# Mutating a minibinder against the 39 kDa initiator binding protein

The target was the 39 kDa initiator binding protein of Trichomonas vaginalis.

Target sequence: MDSNDLEASFTSRLPPEIVAALKRKSSRDPNSRFPRKLHMLLTYLASNPQLEEEIGLSWISDTEFKMKKKNVALVMGIKLNTLNVNLRDLAFEQLQHDKGGWTQWKRSGFTRNSVFEDPTQNDSPMHHHHHH

Starting binder: MTPEERPYRERFERYARENPEYLSGSVSQEELRRVFRLYRRIAKESPDPRERRRALLRAQIAALFMDPD

The two are predicted to dock like this:
Amino acid sequence: MDSNDLEASFTSRLPPEIVAALKRKSSRDPNSRFPRKLHMLLTYLASNPQLEEEIGLSWISDTEFKMKKKNVALVMGIKLNTLNVNLRDLAFEQLQHDKGGWTQWKRSGFTRNSVFEDPTQNDSPMHHHHHH
Amino acid sequence: MTPEERPYRERFERYARENPEYLSGSVSQEELRRVFRLYRRIAKESPDPRERRRALLRAQIAALFMDPD
Repeated sequence: MDSNDLEASFTSRLPPEIVAALKRKSSRDPNSRFPRKLHMLLTYLASNPQLEEEIGLSWISDTEFKMKKKNVALVMGIKLNTLNVNLRDLAFEQLQHDKGGWTQWKRSGFTRNSVFEDPTQNDSPMHHHHHH
Repeated sequence: MTPEERPYRERFERYARENPEYLSGSVSQEELRRVFRLYRRIAKESPDPRERRRALLRAQIAALFMDPD
């Protein structure tokens, strides 16, 4: 199966709202959406074990996840190099070398049950002093 | 969940299932913020792990359609 057929196979099995969220255009800060898109995919796929296994993106603990980067890039609609740049620039830490297409990762504050901050405002305690 | 919040949750869930373009164009930023805050609260506070996971996913989706400005 070539990469275009594989991408279509993956995206046709995702709920339409997930596909729409993955396609959401970034206006000013494309990097801010990458961790949210990845976290959304991890969360959804935990409830769809067949697609989880086929894509290769799953939690291995509350704080660590594994992925087949080529497939994840296809599902996210980006090039593999773009995925690699985002992982590096957004502070994802690789925990082991690539083995059989699998890599393992963690990121501070990026956990199975973590909840991202409101993207339209910063409600972090440190930032309260700088907002009116 | 308050009675004020129930219509936004029901609206989001129904429209997301029936019309994916709704999320990209027809839901106001105000409605998205209210839905996001509702599901984030449920994801943090619900005693039911399945409800927390569903709410987390819904908050994650809503956040991707919110404008940062």

All structures and binding effects below, however plausible, were computed rather than measured.

## Step 1: Arg37Lys/Ala63Trp/Phe65Trp

Binder Arg37, on helix 2, formed a salt bridge with target Asp118. On helix 3, Ala63 touched target Pro119, and Phe65 lay against target Ala20, Ala21 and Arg24. Under these mutations, predicted affinity fell sharply.

Lys37 lost the bridge, Trp63 reached target Arg36 and His39, and Trp65 left target Ala20. The binder shifted, perhaps to accommodate the bulky indole rings.

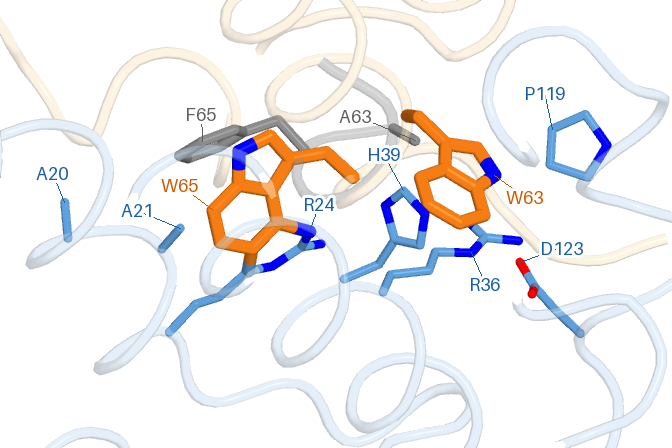
Phe65Trp and Ala63Trp (old side chains gray, new orange), with target residues including Ala21, Arg24, Arg36 and Pro119 in blue. Here and below, any dashes link polar atoms that lie close in one sampled model; only those that persist from model to model count as bonds in the text.

## Step 2: Pro20Tyr/Arg37Lys

Pro20, in a binder loop, rested on target Pro16, while Arg37 paired with target Asp118. Given these mutations, the variant was expected to bind less well than the starting design.

Tyr20 moved to target Ala20, and Lys37 only grazed target Asp118. Lysine may lack the reach that arginine brought to this bridge.

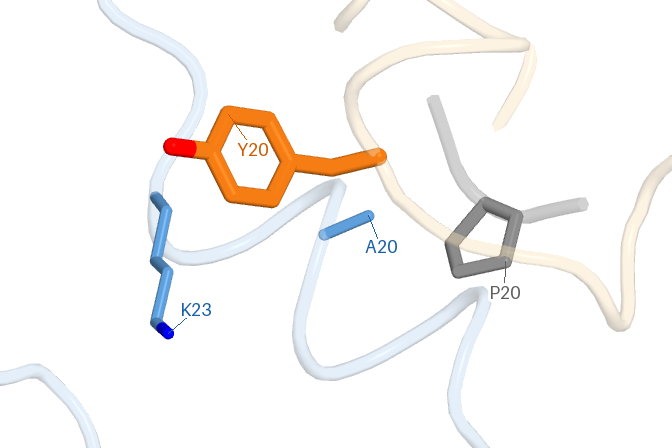
Pro20Tyr near target Ala20 and Lys23, with the old binder superimposed on the new pose.

## Step 3: Ala43Ile/Leu56Ser/Leu64Asn

Ala43, on binder helix 2, brushed target Val115. On helix 3, Leu56 touched target Thr43, Asn113 and Val115, and Leu64 nestled among target Ala21, Arg33, Arg36, Lys37 and Met40. The predicted effect on binding was a large reduction.

No reliable complex emerged. Trading both leucines for small polar residues probably removed important hydrophobic packing.

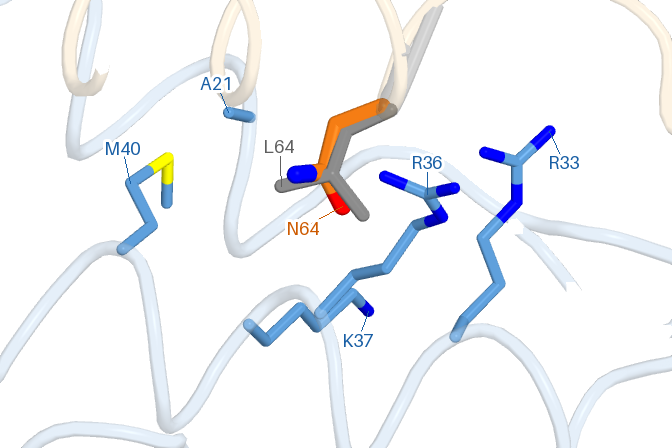
Leu64Asn among target Ala21, Arg33, Arg36, Lys37 and Met40.

## Step 4: Leu23Ile/Leu56Phe/Pro68Phe

In the binder's loops, Leu23 touched target Glu17 and Pro68 skimmed target Arg33, Pro119 and Thr120. Leu56 sat by target Thr43 and Val115. After these mutations, computed affinity was much lower.

The binder could not be placed with confidence. A rigid ring may have been too large at position 56, though the loop changes could also have contributed.

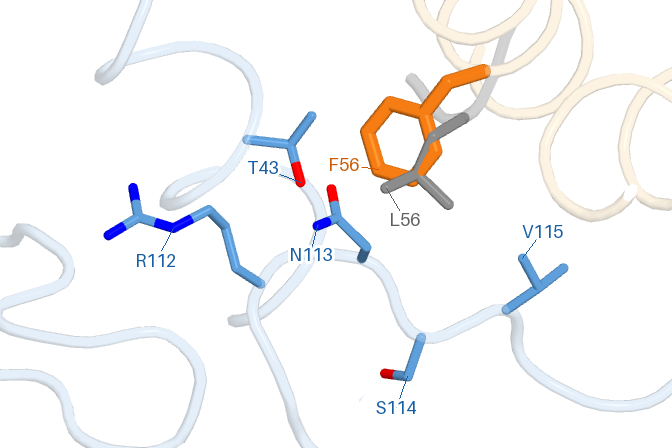
Leu56Phe overlaid on the earlier pose, near target Thr43, Asn113 and Val115.

## Step 5: Ala63Ser/Phe65Ile

Binder Ala63 met target Pro119, and Phe65 covered target Ala20, Ala21 and Arg24. Under this pair, predicted affinity held roughly steady, and the starting design stayed.

Ser63 made a backbone hydrogen bond with target Arg36. Ile65 kept target Ala21 and a backbone bond to target Arg24, suggesting that an aromatic ring was not essential there.

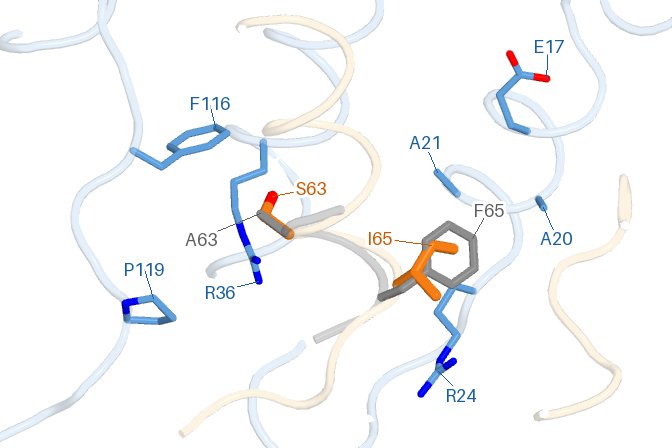
Phe65Ile and Ala63Ser with target Ala21, Arg24, Arg36 and Pro119.

## Step 6: Leu23Ile/Gln60Ala/Pro68His

Gln60, on binder helix 3, hydrogen-bonded to target His39 and Thr43. Leu23 touched target Glu17, and Pro68 made only glancing contacts. Given these mutations, binding was expected to fall far short of the starting design's.

Ile23 disengaged, and His68 met target Pro119. Ala60 touched target Met40 and Phe116, but a methyl group cannot replace an amide's hydrogen bonds, which likely contributed to the loss.

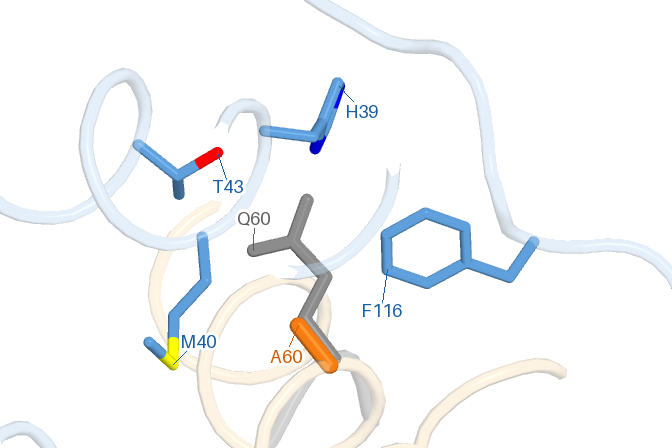
Gln60Ala with target His39, Met40, Thr43 and Phe116.

## Step 7: Arg40Ala/Lys44Arg/Ala59Ser

Arg40 and Lys44, on binder helix 2, both leaned on target Val115. Ala59, on helix 3, had no lasting contact. The predicted effect on binding was an improvement, making this the best design so far, and all three mutations were carried forward.

Arg44 stayed on target Val115, Ala40 hardly reached it, and Ser59 remained unengaged. Binder Leu56 and Ala63 gained contacts with target His39 and Arg36, respectively. Removing the bulky Arg40 may have let helix 3 settle, but no mutation was tested alone.

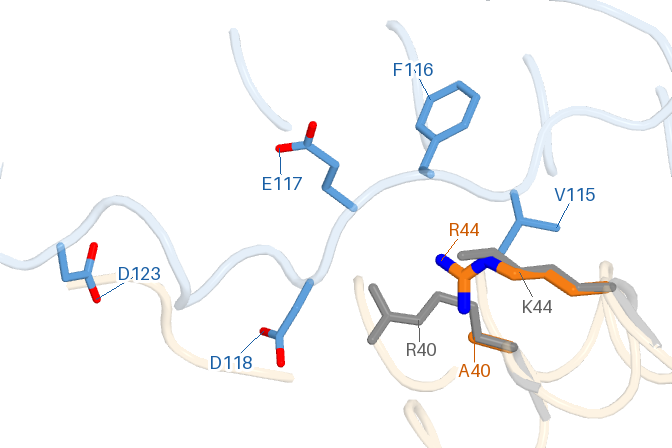
Arg40Ala and Lys44Arg beside target Val115, Phe116, Glu117 and Asp118.

## Step 8: Arg44Phe/Ile61Val

Binder Arg44 touched target Val115, and Ile61, on helix 3, contacted target Glu17, Ile18 and Met40. After these mutations, predicted affinity was lower.

Phe44 still met target Val115, but Val61 lost target Ile18. Being one carbon smaller, valine may have underfilled this hydrophobic patch.

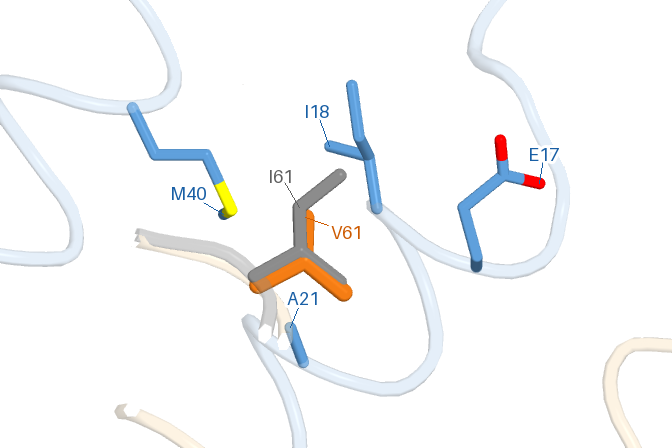
Ile61Val with target Glu17, Ile18, Ala21 and Met40.

## Step 9: Arg33Leu/Phe36Met/Leu64Met

On binder helix 2, Arg33 grazed target Asp118 and Phe36 lay on target Glu117 and Asp118. Leu64 filled its pocket beside target Met40. Under these mutations, modelled affinity went down.

Leu33 reached target Thr120, and Met36 touched target Asp118 and Pro119. Met64 lost target Arg33, and its backbone bond switched to target Arg24. Flexible methionine possibly fitted less snugly than branched leucine.

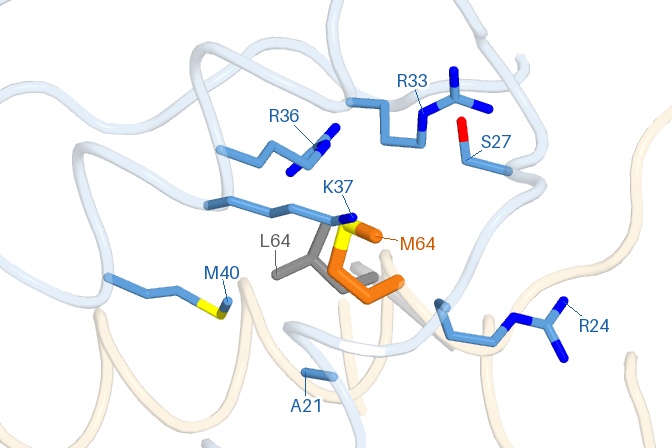
Leu64Met among target Ala21, Arg24, Arg33, Lys37 and Met40.

## Step 10: Ser24Thr/Gln60Asn

Binder loop residue Ser24 had no stable contact. Gln60 now hydrogen-bonded to target Arg36 and His39 and touched target Met40 and Phe116. Given this pair, the variant was expected to bind more weakly than the best design so far.

Thr24 stayed unengaged, and Asn60 retained only target Arg36. The binder shifted and lost its bridge to target Asp118. The shorter amide probably could not span the site.

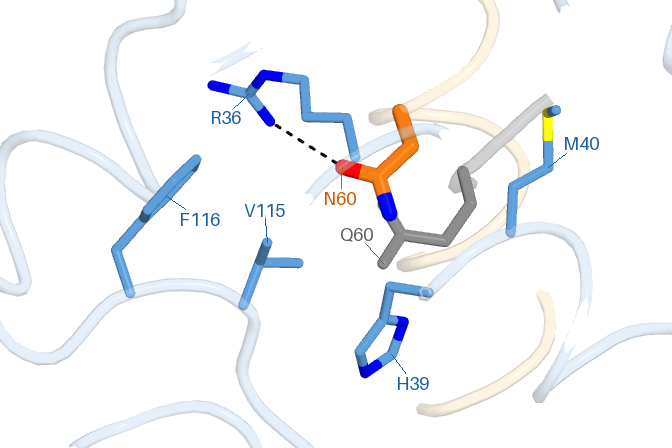
Gln60Asn with target Arg36, His39, Met40 and Phe116.

## Step 11: Leu57Asp/Ile61Leu/Asp69Ala

On binder helix 3, Leu57 touched target Met40, Thr43 and Tyr44, beside Ile61 on target Ile18. Terminal Asp69 hydrogen-bonded to target Ser26. The computed effect on binding was a steep reduction.

No dependable binding mode appeared. A likely cause was the cost of burying aspartate's charge against the largely nonpolar surface that Leu57 had covered.

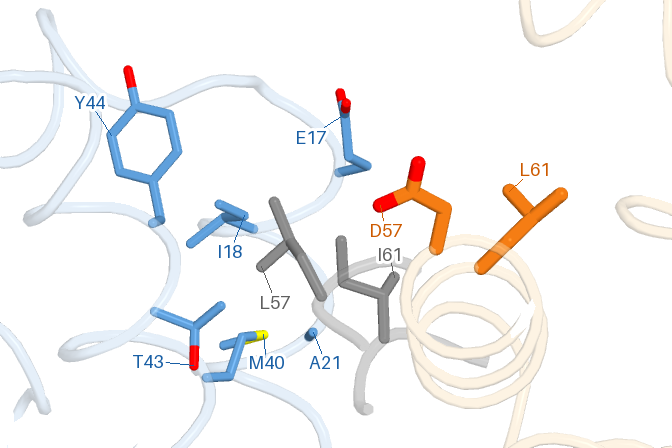
Leu57Asp and Ile61Leu overlaid on the earlier pose, near target Ile18, Met40 and Tyr44.

## Step 12: Arg37Tyr/Ile61Tyr/Leu64Gln

Binder Arg37 bridged to target Asp118, while Ile61 and Leu64 both pressed on target Met40. After these mutations, predicted affinity was far lower.

The binder's placement became uncertain. The lost charge, extra bulk at 61 and polarity at 64 were all plausible causes.

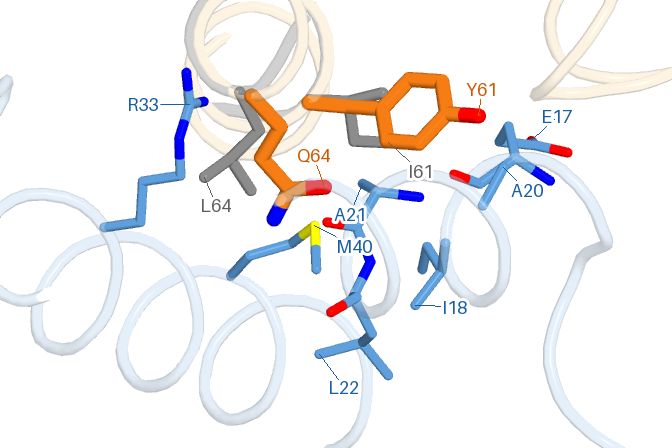
Leu64Gln and Ile61Tyr overlaid on the earlier pose, near target Ile18, Ala21, Arg33 and Met40.

## Step 13: Tyr15Glu/Asp69Gln

Tyr15, on binder helix 1, had no persistent contact, and Asp69 engaged target Ser26 and Arg28. Under this pair, predicted affinity went up, and both mutations joined the best design so far.

Glu15 remained off the interface, while Gln69 moved to target Thr120. These contacts did not clearly explain the gain.

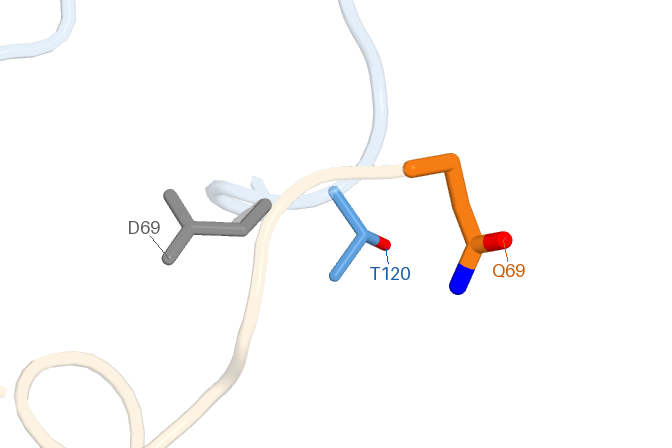
Asp69Gln beside target Thr120, with the old binder superimposed on the new pose.

## Step 14: Leu64Glu/Met66His

Binder Leu64 occupied its pocket, and Met66, in the tail, lay on target Pro119 and Thr120. Given these mutations, binding was expected to fall far below that of the best design so far.

No convincing complex formed. Although target Arg33, Arg36 and Lys37 are positive, they probably lined the pocket with their hydrocarbon stems, a poor setting for glutamate.

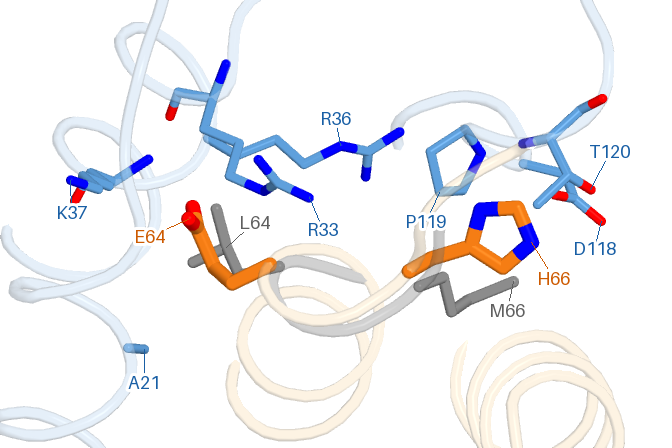
Leu64Glu and Met66His overlaid on the earlier pose, near target Arg33, Lys37, Pro119 and Thr120.

## Step 15: Arg17Ala/Leu23Val/Arg44Lys

Arg17, on binder helix 1, brushed target Pro16 and Glu17. Leu23 touched target Glu17, and Arg44 touched target Val115. The predicted effect on binding was a reduction.

Ala17 lost its faint contacts, while Val23 and Lys44 kept their partners, so the contacts offered little explanation.

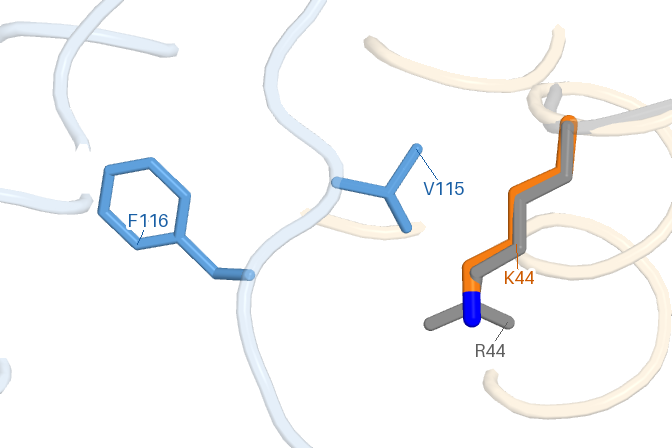
Arg44Lys beside target Val115 and Phe116.

## Step 16: Phe65Met/Gln69Ala

Binder Phe65 covered target Ala20, Ala21 and Arg24, and Gln69 touched target Thr120. After these mutations, computed affinity was lower.

Both replacements kept those partners, and Met65 added a backbone bond to target Arg24, leaving the cause unclear.

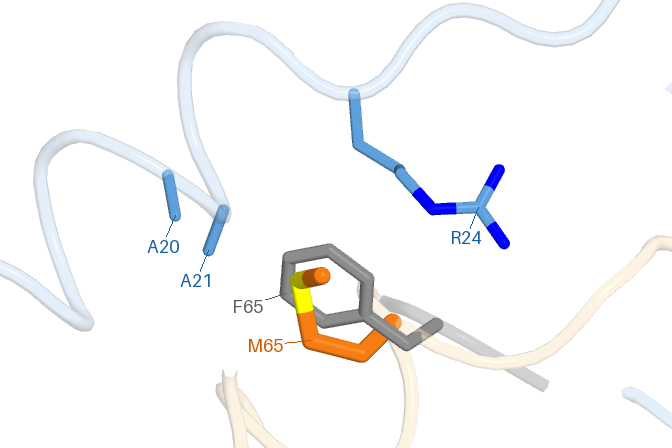
Phe65Met with target Ala20, Ala21 and Arg24.

## Step 17: Phe36Tyr/Leu56Ile/Asp67Ser

Binder Phe36 lay on target Glu117 and Asp118, and Leu56 on target His39, Asn113 and Val115. In the tail, Asp67 formed a salt bridge with target Arg24. Under these mutations, predicted affinity stayed about level, and they were not kept.

Tyr36 hydrogen-bonded to the backbone of target Phe116 and Asp118, Ile56 met target Thr43 and Asn113, and Ser67 lost the bridge. Gains and losses may have cancelled.

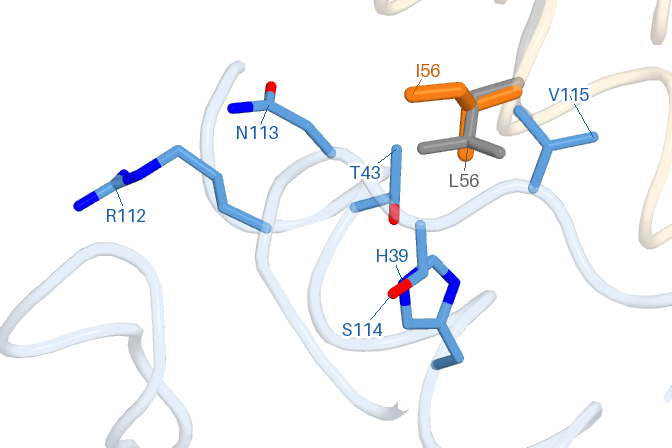
Leu56Ile with target His39, Thr43, Asn113 and Val115.

## Step 18: Arg44Asp/Leu64Phe

Binder Arg44 rested on target Val115, and Leu64 sat between target Ala21 and Met40. Given this pair, the variant was expected to bind far more weakly than the best design so far.

No trustworthy pose resulted. Phenylalanine may have overfilled the pocket, and Asp44 may have been repelled by the target's acidic Glu117 and Asp118.

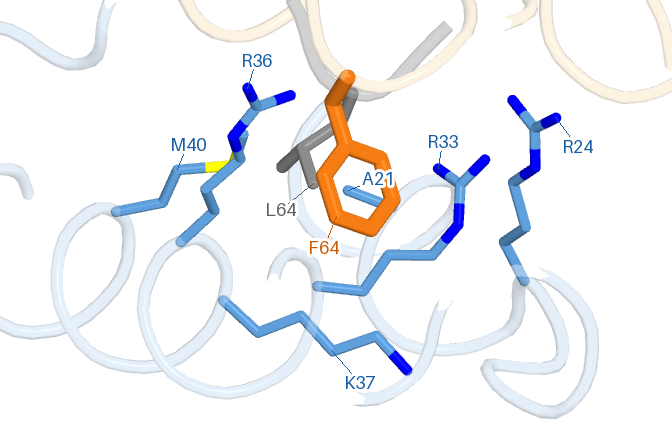
Leu64Phe among target Ala21, Arg33, Arg36, Lys37 and Met40.

## The final design

The overall best carried Tyr15Glu/Arg40Ala/Lys44Arg/Ala59Ser/Asp69Gln, from steps 7 and 13. It was predicted to bind far better than the start, with a confidently modelled interface.

Final binder: MTPEERPYRERFEREARENPEYLSGSVSQEELRRVFRLYARIARESPDPRERRRALLRSQIAALFMDPQ

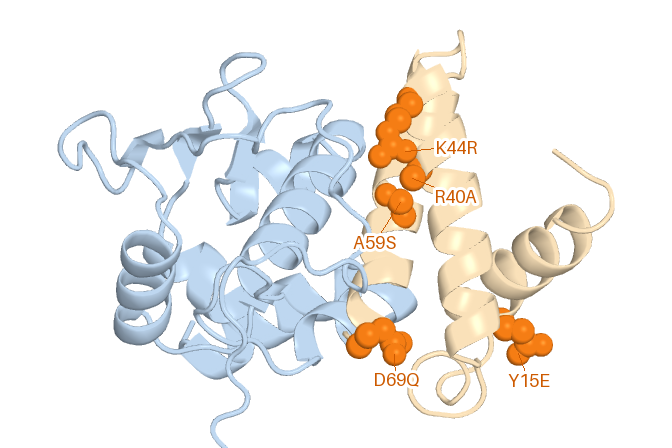
The final complex, with the target pale blue, the binder pale orange and the mutated side chains as orange spheres.

## What this target wants

The predictions favored a hydrophobic face on binder helix 3: leucine or isoleucine at 56, with Leu57, Ile61 and especially Leu64 around target Met40. They also favored Gln60's long amide for hydrogen bonding, a small residue at 63, phenylalanine or isoleucine at 65, and Arg37 opposite target Asp118.

Variants with polar, charged or aromatic residues in the core at 56, 57, 61 or 64, or a shorter side chain at 60, were disfavored. The predicted gains came from peripheral changes that left this core intact. Because mutations always came in groups, each single-position preference remains an inference.